Engineer: The target is a DUF4232 domain-containing protein from Streptomyces alkaliterrae, possibly just one domain of it: MTVPRWGPAALALALTLALGACGSADGNQNVAPEPTATPSPEPTAAESAPTDSAPPGCQPDGREYRLSPTDAAMGLRALSVTLTNCGPSAFTVNGYPAARVLDADGEPLDVTVGQGPGPVTALPDPGPRRLTLRPGESATATVVWRNTYNDLSRPPLTGTWLEVAQHPGAPAVKLRPDGPVDLGSSGRLGTTAWSPAER

The starting design is an 88-residue minibinder: DDEEEFEEGYELAFERGKFDERFEDTFLALYLEGDGDDEDYREEYIEYAMEGMDDKQRRKFREPMPKELKKLLRIFDRIRGQDRRGRR

In silico complex, binder last:
Amino acid sequence: MTVPRWGPAALALALTLALGACGSADGNQNVAPEPTATPSPEPTAAESAPTDSAPPGCQPDGREYRLSPTDAAMGLRALSVTLTNCGPSAFTVNGYPAARVLDADGEPLDVTVGQGPGPVTALPDPGPRRLTLRPGESATATVVWRNTYNDLSRPPLTGTWLEVAQHPGAPAVKLRPDGPVDLGSSGRLGTTAWSPAER
Amino acid sequence: DDEEEFEEGYELAFERGKFDERFEDTFLALYLEGDGDDEDYREEYIEYAMEGMDDKQRRKFREPMPKELKKLLRIFDRIRGQDRRGRR
């Protein structure tokens, strides 16, 4: 392929973006504080591994949600939500996931969540399609955001959890991404519609 | 001419040292125009972007710039190609 042969600007390439530093929220604890010093303040339990950080598994409504690791490039972040039918009956999916971004205390952040990637990036939205998920089958949606911090009048927003549902009004589950949902000052998050999972 | 429009956007992003959203939009436009599923074009996109960078721009991120651009293309693929291998 010889596209560069159209001269130095045939592929006017965009450069740059993305800070590669996704912070880890998990910490390790030393396990053996010998009580030689009675007033030792060594914590007995690890604060860095709360019990509710485990993936939630199959829900009573037959839905199971999982997050992929977060991809980051420049200021753009993306992860996938996988919805699996873990129940005994087929169900239909048609539309977008519902999502909220929560802080460490489980309080919702003031984040605009849009249907389609358009609030965050100019990629075309493929749009929803009707899917029937039989037991064991999955659908995916991609969640995107930016870590842009260009409005110094506001503190940066950082989420700890994504709360996700099949659609607005469906039962939601709280999911922990592998790193912070660092929205900076953008306050916007977008999702693609549910599509069939790759096999 | 689409080539001329891309050159102007690219040059403005480089001259101002601002690669945030405008740079990404320019790179995305090339991706959409050049059929982002064609892996042969991806190495050329990356080489072209690298030719336009100075040393400061190349070292802006912790990882080498070609690796950052490859990761950006993967994010574009994830968003665009969830149910298809190409453009609609």

How does it sit?

Analyst: Every structure and binding outcome here is computed rather than measured. The binder leans mainly on its first and third helices. Its Leu28, Tyr31, Phe76 and Ile79 gather around target Leu123, while its Leu72 and Ile75 cover target Leu76. Salt bridges join binder Glu24 to target Arg146 and binder Arg78 to target Asp71.

Engineer: Is this binder improved by p.Asp20Ser with p.Asp25Arg?

Analyst: It appears so in the prediction, and this candidate becomes the parent sequence. Neither aspartate, both in helix 1, has a steady target contact. Ser20 only grazes target Met74, and Arg25 finds no lasting partner. The binder shifts, bringing its Glu24 into a hydrogen bond with target Thr121, and its Leu30 and Tyr41 against target Trp6 and Arg5, respectively. The gain may come from that repositioning, but neither change can be credited alone.

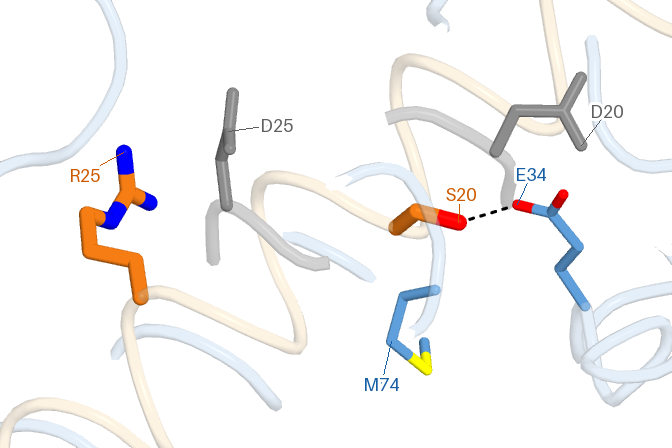
The changes p.Asp20Ser and p.Asp25Arg, with old side chains gray, new ones orange, and target Glu34 and Met74 blue. Here and below, any dashes link polar atoms that lie close in one sampled model; the text counts only contacts that most of the models share.

Engineer: Assume p.Asp40Gly and p.Glu44Val are introduced. Is binding predicted to drop?

Analyst: Yes, it's predicted to drop. In helix 2, position 40 has no steady contact either way, but Glu44 lies against target Pro4 and Trp6 and pairs with target Arg5. Valine keeps none of this, and the binder sits differently. Both new residues also tend to form helices poorly, which may contribute.

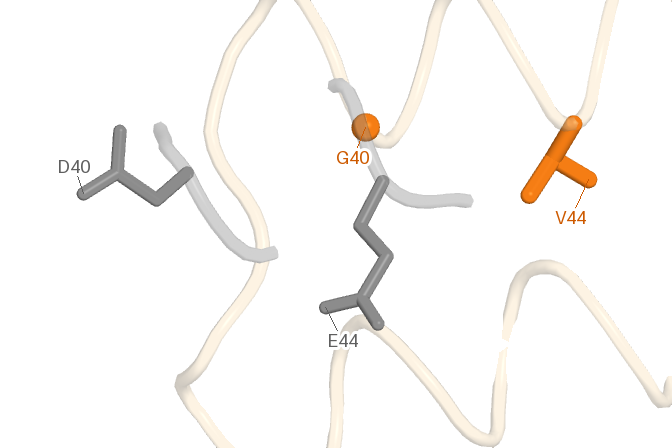
The changes p.Asp40Gly and p.Glu44Val, with no target residue near enough to draw.

Engineer: Is p.Glu24Met something I'd regret ordering, binding-wise?

Analyst: Probably; predicted binding gets much worse. Binder Glu24 hydrogen-bonds to target Thr121 and pairs with target Arg146, roles that uncharged methionine is ill suited to fill. This candidate can't be placed reliably on the target, so its new contacts are unknown.

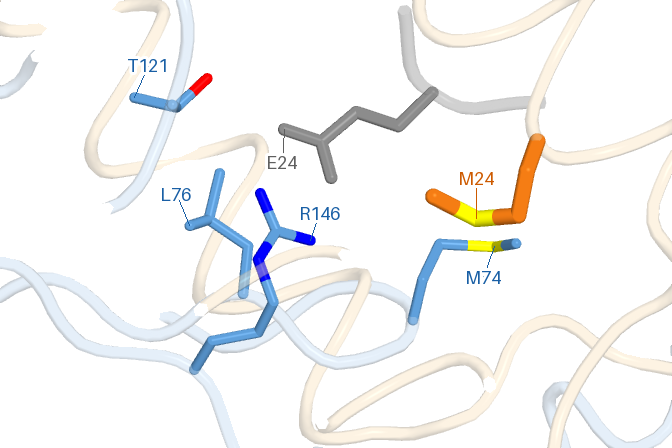
The change p.Glu24Met, laid onto the parent's pose beside target Met74, Leu76, Thr121 and Arg146.

Engineer: Do p.Asp40Leu and p.Lys71Tyr improve the binder?

Analyst: It appears not; modelled binding worsens. Binder position 40 still has no steady partner. In helix 3, Lys71 rests against target Ala73, whereas tyrosine only brushes target Ala72 and Ala73. The pose shifts, and contacts with target Arg5 and Trp6 are lost. The rigid ring may fit less well, though the leucine could also matter.

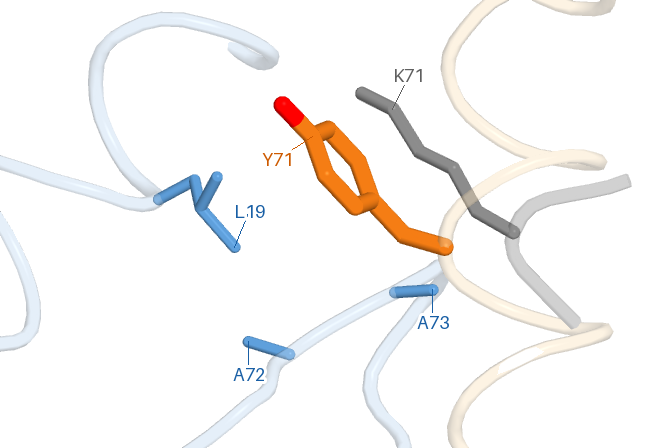
The change p.Lys71Tyr with target Leu19, Ala72 and Ala73.

Engineer: Suppose p.Glu68Tyr goes in. Is binding expected to fall?

Analyst: Yes, it's expected to fall. Glu68, in binder helix 3, touches target Met74 and hydrogen-bonds to its backbone. Tyrosine keeps the touch but loses the bond, which suggests that this polar link helps position the helix. Binder Arg78 also loses its hydrogen bond to target Ser68.

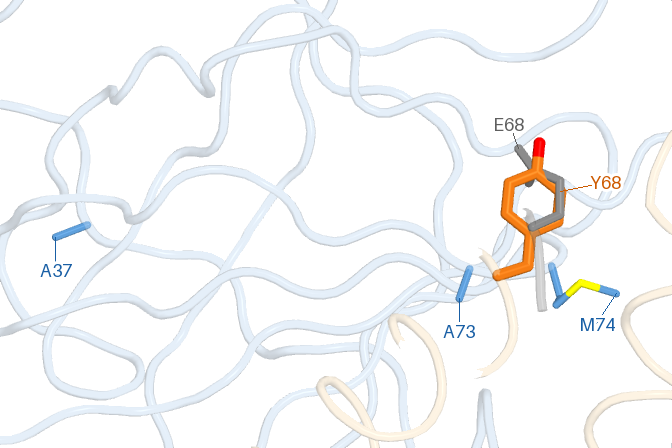
The change p.Glu68Tyr with target Ala37, Ala73 and Met74.

Engineer: Would I regret ordering p.Tyr48Leu with p.Arg78Asn?

Analyst: Probably; computed binding gets worse. Tyr48 in helix 2 reaches target Met1, Trp6, Ala14 and Leu15, and the smaller leucine holds none of them. Binder Arg78 has its salt bridge to target Asp71 and hydrogen bonds to target Ser68, Pro69 and Thr142. Asparagine manages only a hydrogen bond to that aspartate. Lost reach at either site could explain the result.

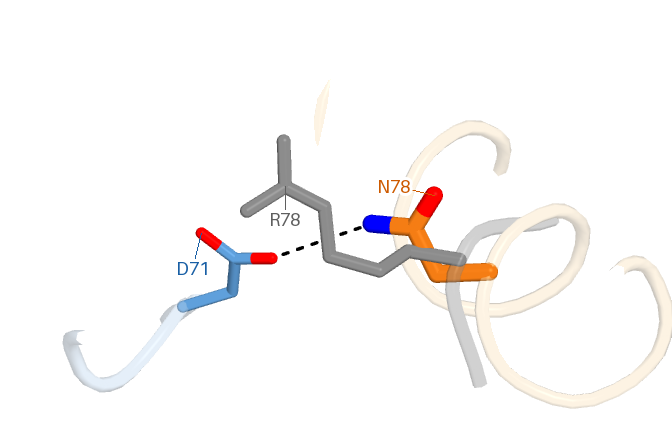
The change p.Arg78Asn with target Asp71.

Engineer: Is the binder improved by p.Phe19Tyr?

Analyst: It appears not; predicted binding worsens sharply. In the parent sequence, this helix 1 phenylalanine has no steady target contact, and tyrosine makes none either. The pose shifts, but the contacts don't explain why one hydroxyl costs so much.

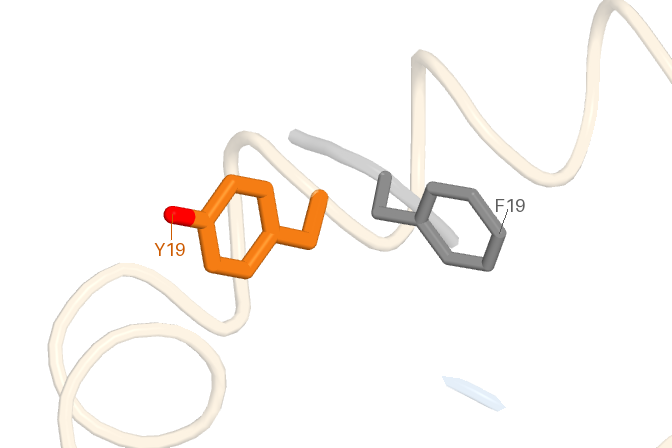
The change p.Phe19Tyr, with no target residue near enough to draw.

Engineer: Assume p.Leu28Glu is introduced. Is binding predicted to drop?

Analyst: No, it's predicted to rise greatly, and this candidate becomes the parent sequence. Leu28 in helix 1 offers only nonpolar contact with target Ala122 and Leu123. Glutamate still touches that leucine, while adding a hydrogen bond to target Thr121 and a salt bridge to target Arg146. It probably suits this border between greasy and charged surface because it has both a carbon stem and an acidic tip.

As the pose adjusts, binder Glu24 gives up target Thr121 and meets target Met74. Binder Tyr10 reaches target Tyr149, and binder Arg16 reaches target Ser24.

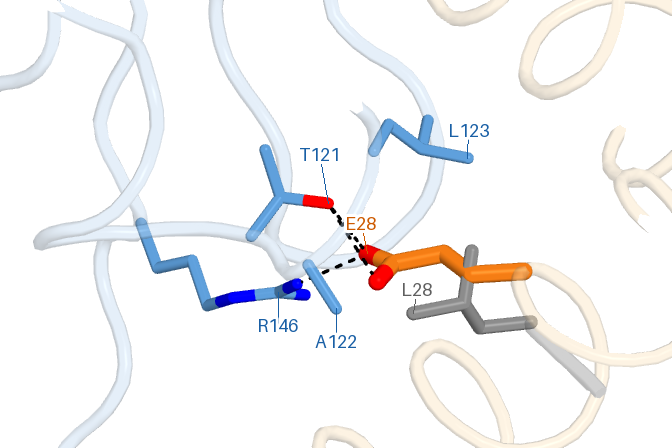
The change p.Leu28Glu with target Thr121, Ala122, Leu123 and Arg146.

Engineer: Are p.Glu24Met and p.Glu44Arg a pair I'd regret ordering?

Analyst: Probably; modelled binding gets far worse. Binder Met24 touches target Arg146, but lacks the glutamate's salt bridge to it and hydrogen bond to the backbone of target Gly75. Binder Glu44 rests on target Trp6, whereas Arg44 has no steady partner. Both changes remove an acid from the interface, and this candidate can't separate their effects.

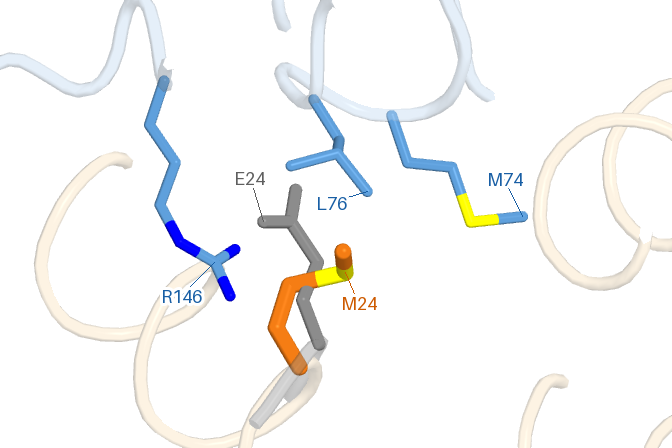
The change p.Glu24Met with target Met74, Leu76 and Arg146.

Engineer: Does p.Glu24Met alone improve this parent sequence?

Analyst: It appears not; predicted binding again worsens greatly. The same salt bridge and backbone bond give way to simple contact with target Arg146, and binder Tyr10 no longer nestles against target Tyr149 and Leu152. This change is damaging by itself, which suggests that binder Glu28 can't stand in for Glu24.

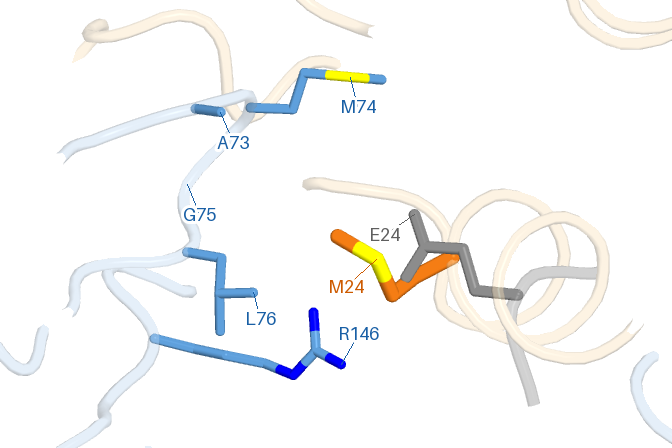
The change p.Glu24Met with target Ala73, Met74, Gly75, Leu76 and Arg146.

Engineer: Suppose p.Phe19Trp accompanies p.Glu24Met. Is binding expected to drop?

Analyst: Yes, it's expected to drop steeply. Binder Phe19 touches target Cys22 in the current parent, while tryptophan settles on target Met74. Binder Met24 also lies against that methionine, without the glutamate's polar bonds. The larger ring apparently doesn't make up for them.

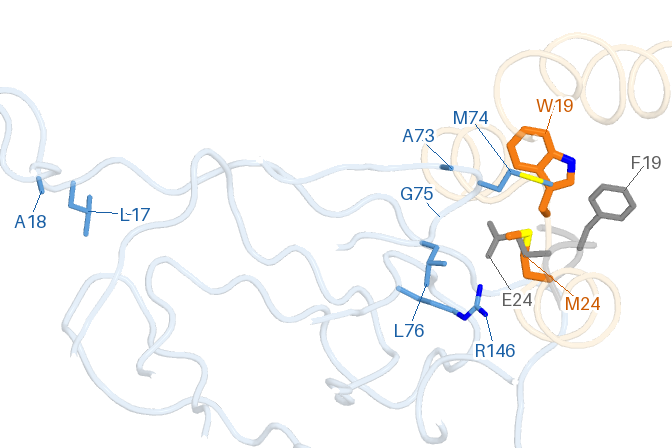
The changes p.Phe19Trp and p.Glu24Met, with target residues including Leu17, Met74, Gly75 and Arg146.

Engineer: Would I regret ordering p.Glu21Asp?

Analyst: Probably; computed binding gets much worse. Glu21 in helix 1 lies along target Arg146 and Thr148 and hydrogen-bonds to target Asn150. Aspartate, one carbon shorter, keeps only the hydrogen bond, and contacts with target Arg5, Trp6 and Ser24 are lost as the binder moves. Since the charge is unchanged, length seems to matter here.

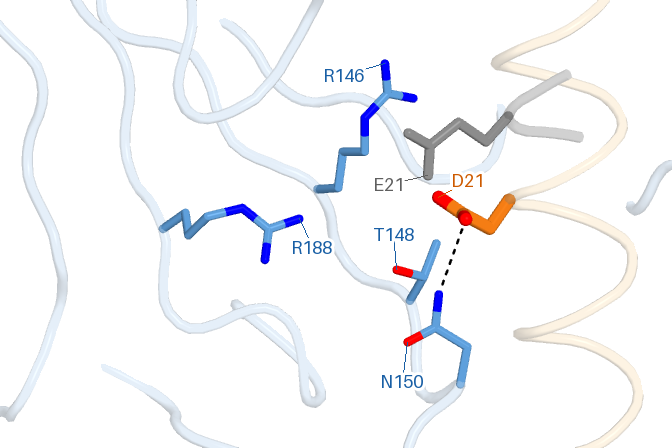
The change p.Glu21Asp with target Arg146, Thr148, Asn150 and Arg188.

Engineer: Is the binder improved by p.Tyr10Lys with p.Phe19Tyr?

Analyst: It appears not; predicted binding worsens. Tyr10 in helix 1 sits against target Tyr149 and Leu152 and hydrogen-bonds to the former, while lysine holds neither. The ring at binder position 19 moves from target Cys22 to Met74, and binder Phe14 leaves target Asn150, Asp151 and Leu152. Losing the aromatic grip on that loop is a plausible cause, but p.Phe19Tyr also hurts alone in the earlier parent.

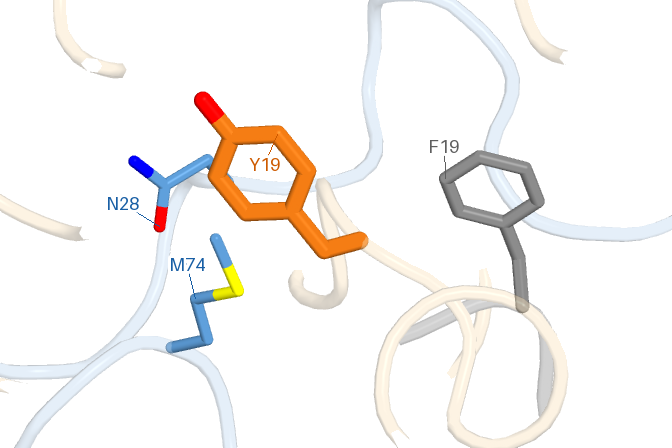
The change p.Phe19Tyr with target Asn28 and Met74.

Engineer: Assume p.Tyr45Leu is introduced. Is binding predicted to fall?

Analyst: Yes, it's predicted to fall. Tyr45 in helix 2 presses against target Trp6, which leucine only skims. A broad aromatic ring probably matches the tryptophan better than a short, branched side chain.

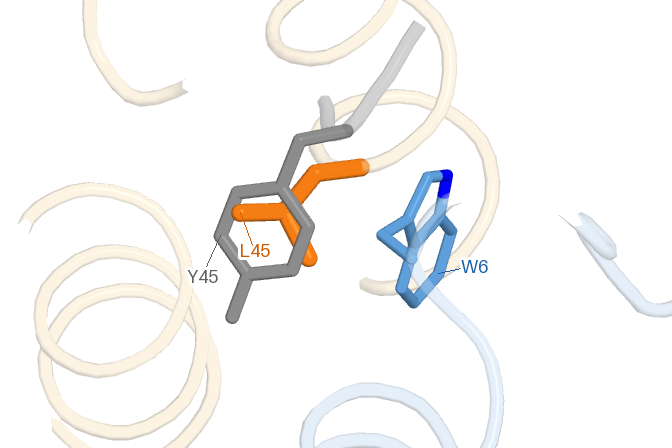
The change p.Tyr45Leu with target Trp6.

Engineer: Would I regret ordering p.Arg78Met with p.Arg80Met?

Analyst: Probably; modelled binding gets worse. In helix 3, Met78 touches target Ala78, Leu79 and Thr142, with a backbone hydrogen bond to the last. However, it gives up the arginine's salt bridge to target Asp71 and hydrogen bond to target Ser80. Binder Met80 keeps target Pro124 and adds target Leu123, while binder Glu28 loses its bond to target Thr121. The added nonpolar contact apparently doesn't repay the polar losses, though neither change is tested alone.

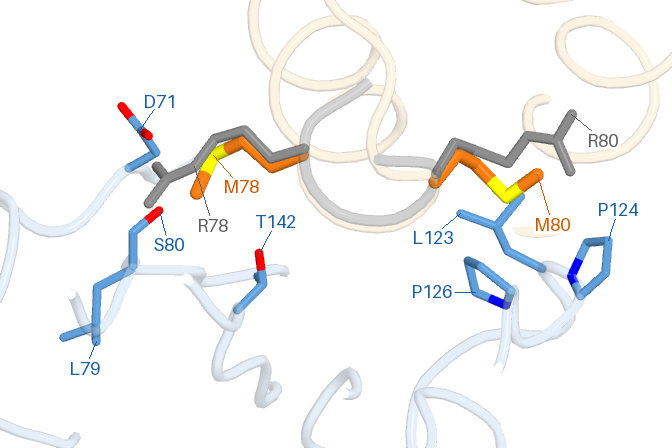
The changes p.Arg78Met and p.Arg80Met, with target residues including Asp71, Ser80, Leu123, Pro124 and Thr142.

Engineer: Which design comes out best overall?

Analyst: The one carrying p.Asp20Ser, p.Asp25Arg and p.Leu28Glu. It has a confidently modelled interface and is predicted to bind far better than the start.

Its sequence is: DDEEEFEEGYELAFERGKFSERFERTFEALYLEGDGDDEDYREEYIEYAMEGMDDKQRRKFREPMPKELKKLLRIFDRIRGQDRRGRR

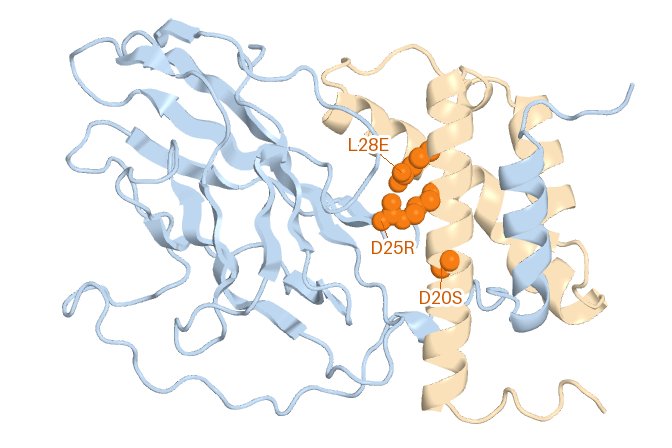
The whole final complex, with the target pale blue, the binder pale orange, and binder Ser20, Arg25 and Glu28 as orange spheres.

Engineer: What does this target want from a binder?

Analyst: The predictions most clearly favor glutamates at binder positions 21, 24 and 28, around target Arg146, where both charge and reach seem to count. They also favor binder Glu68 bonding to the backbone of target Met74 and, less certainly, binder Arg78 pairing with target Asp71.

Aromatic rings appear to suit binder positions 45 and 48 beside target Trp6, and positions 10 and 14 along the target loop from Tyr149 to Leu152, though only position 45 is tested alone. Binder Tyr31, Leu32, Leu72, Ile75, Phe76 and Ile79 form a hydrophobic face over target Leu76 and Leu123, which no candidate probes directly.

The predictions argue against shortening binder Glu21, adding a hydroxyl to binder Phe19, shrinking the contacting rings, or trading salt bridges and hydrogen bonds for nonpolar bulk.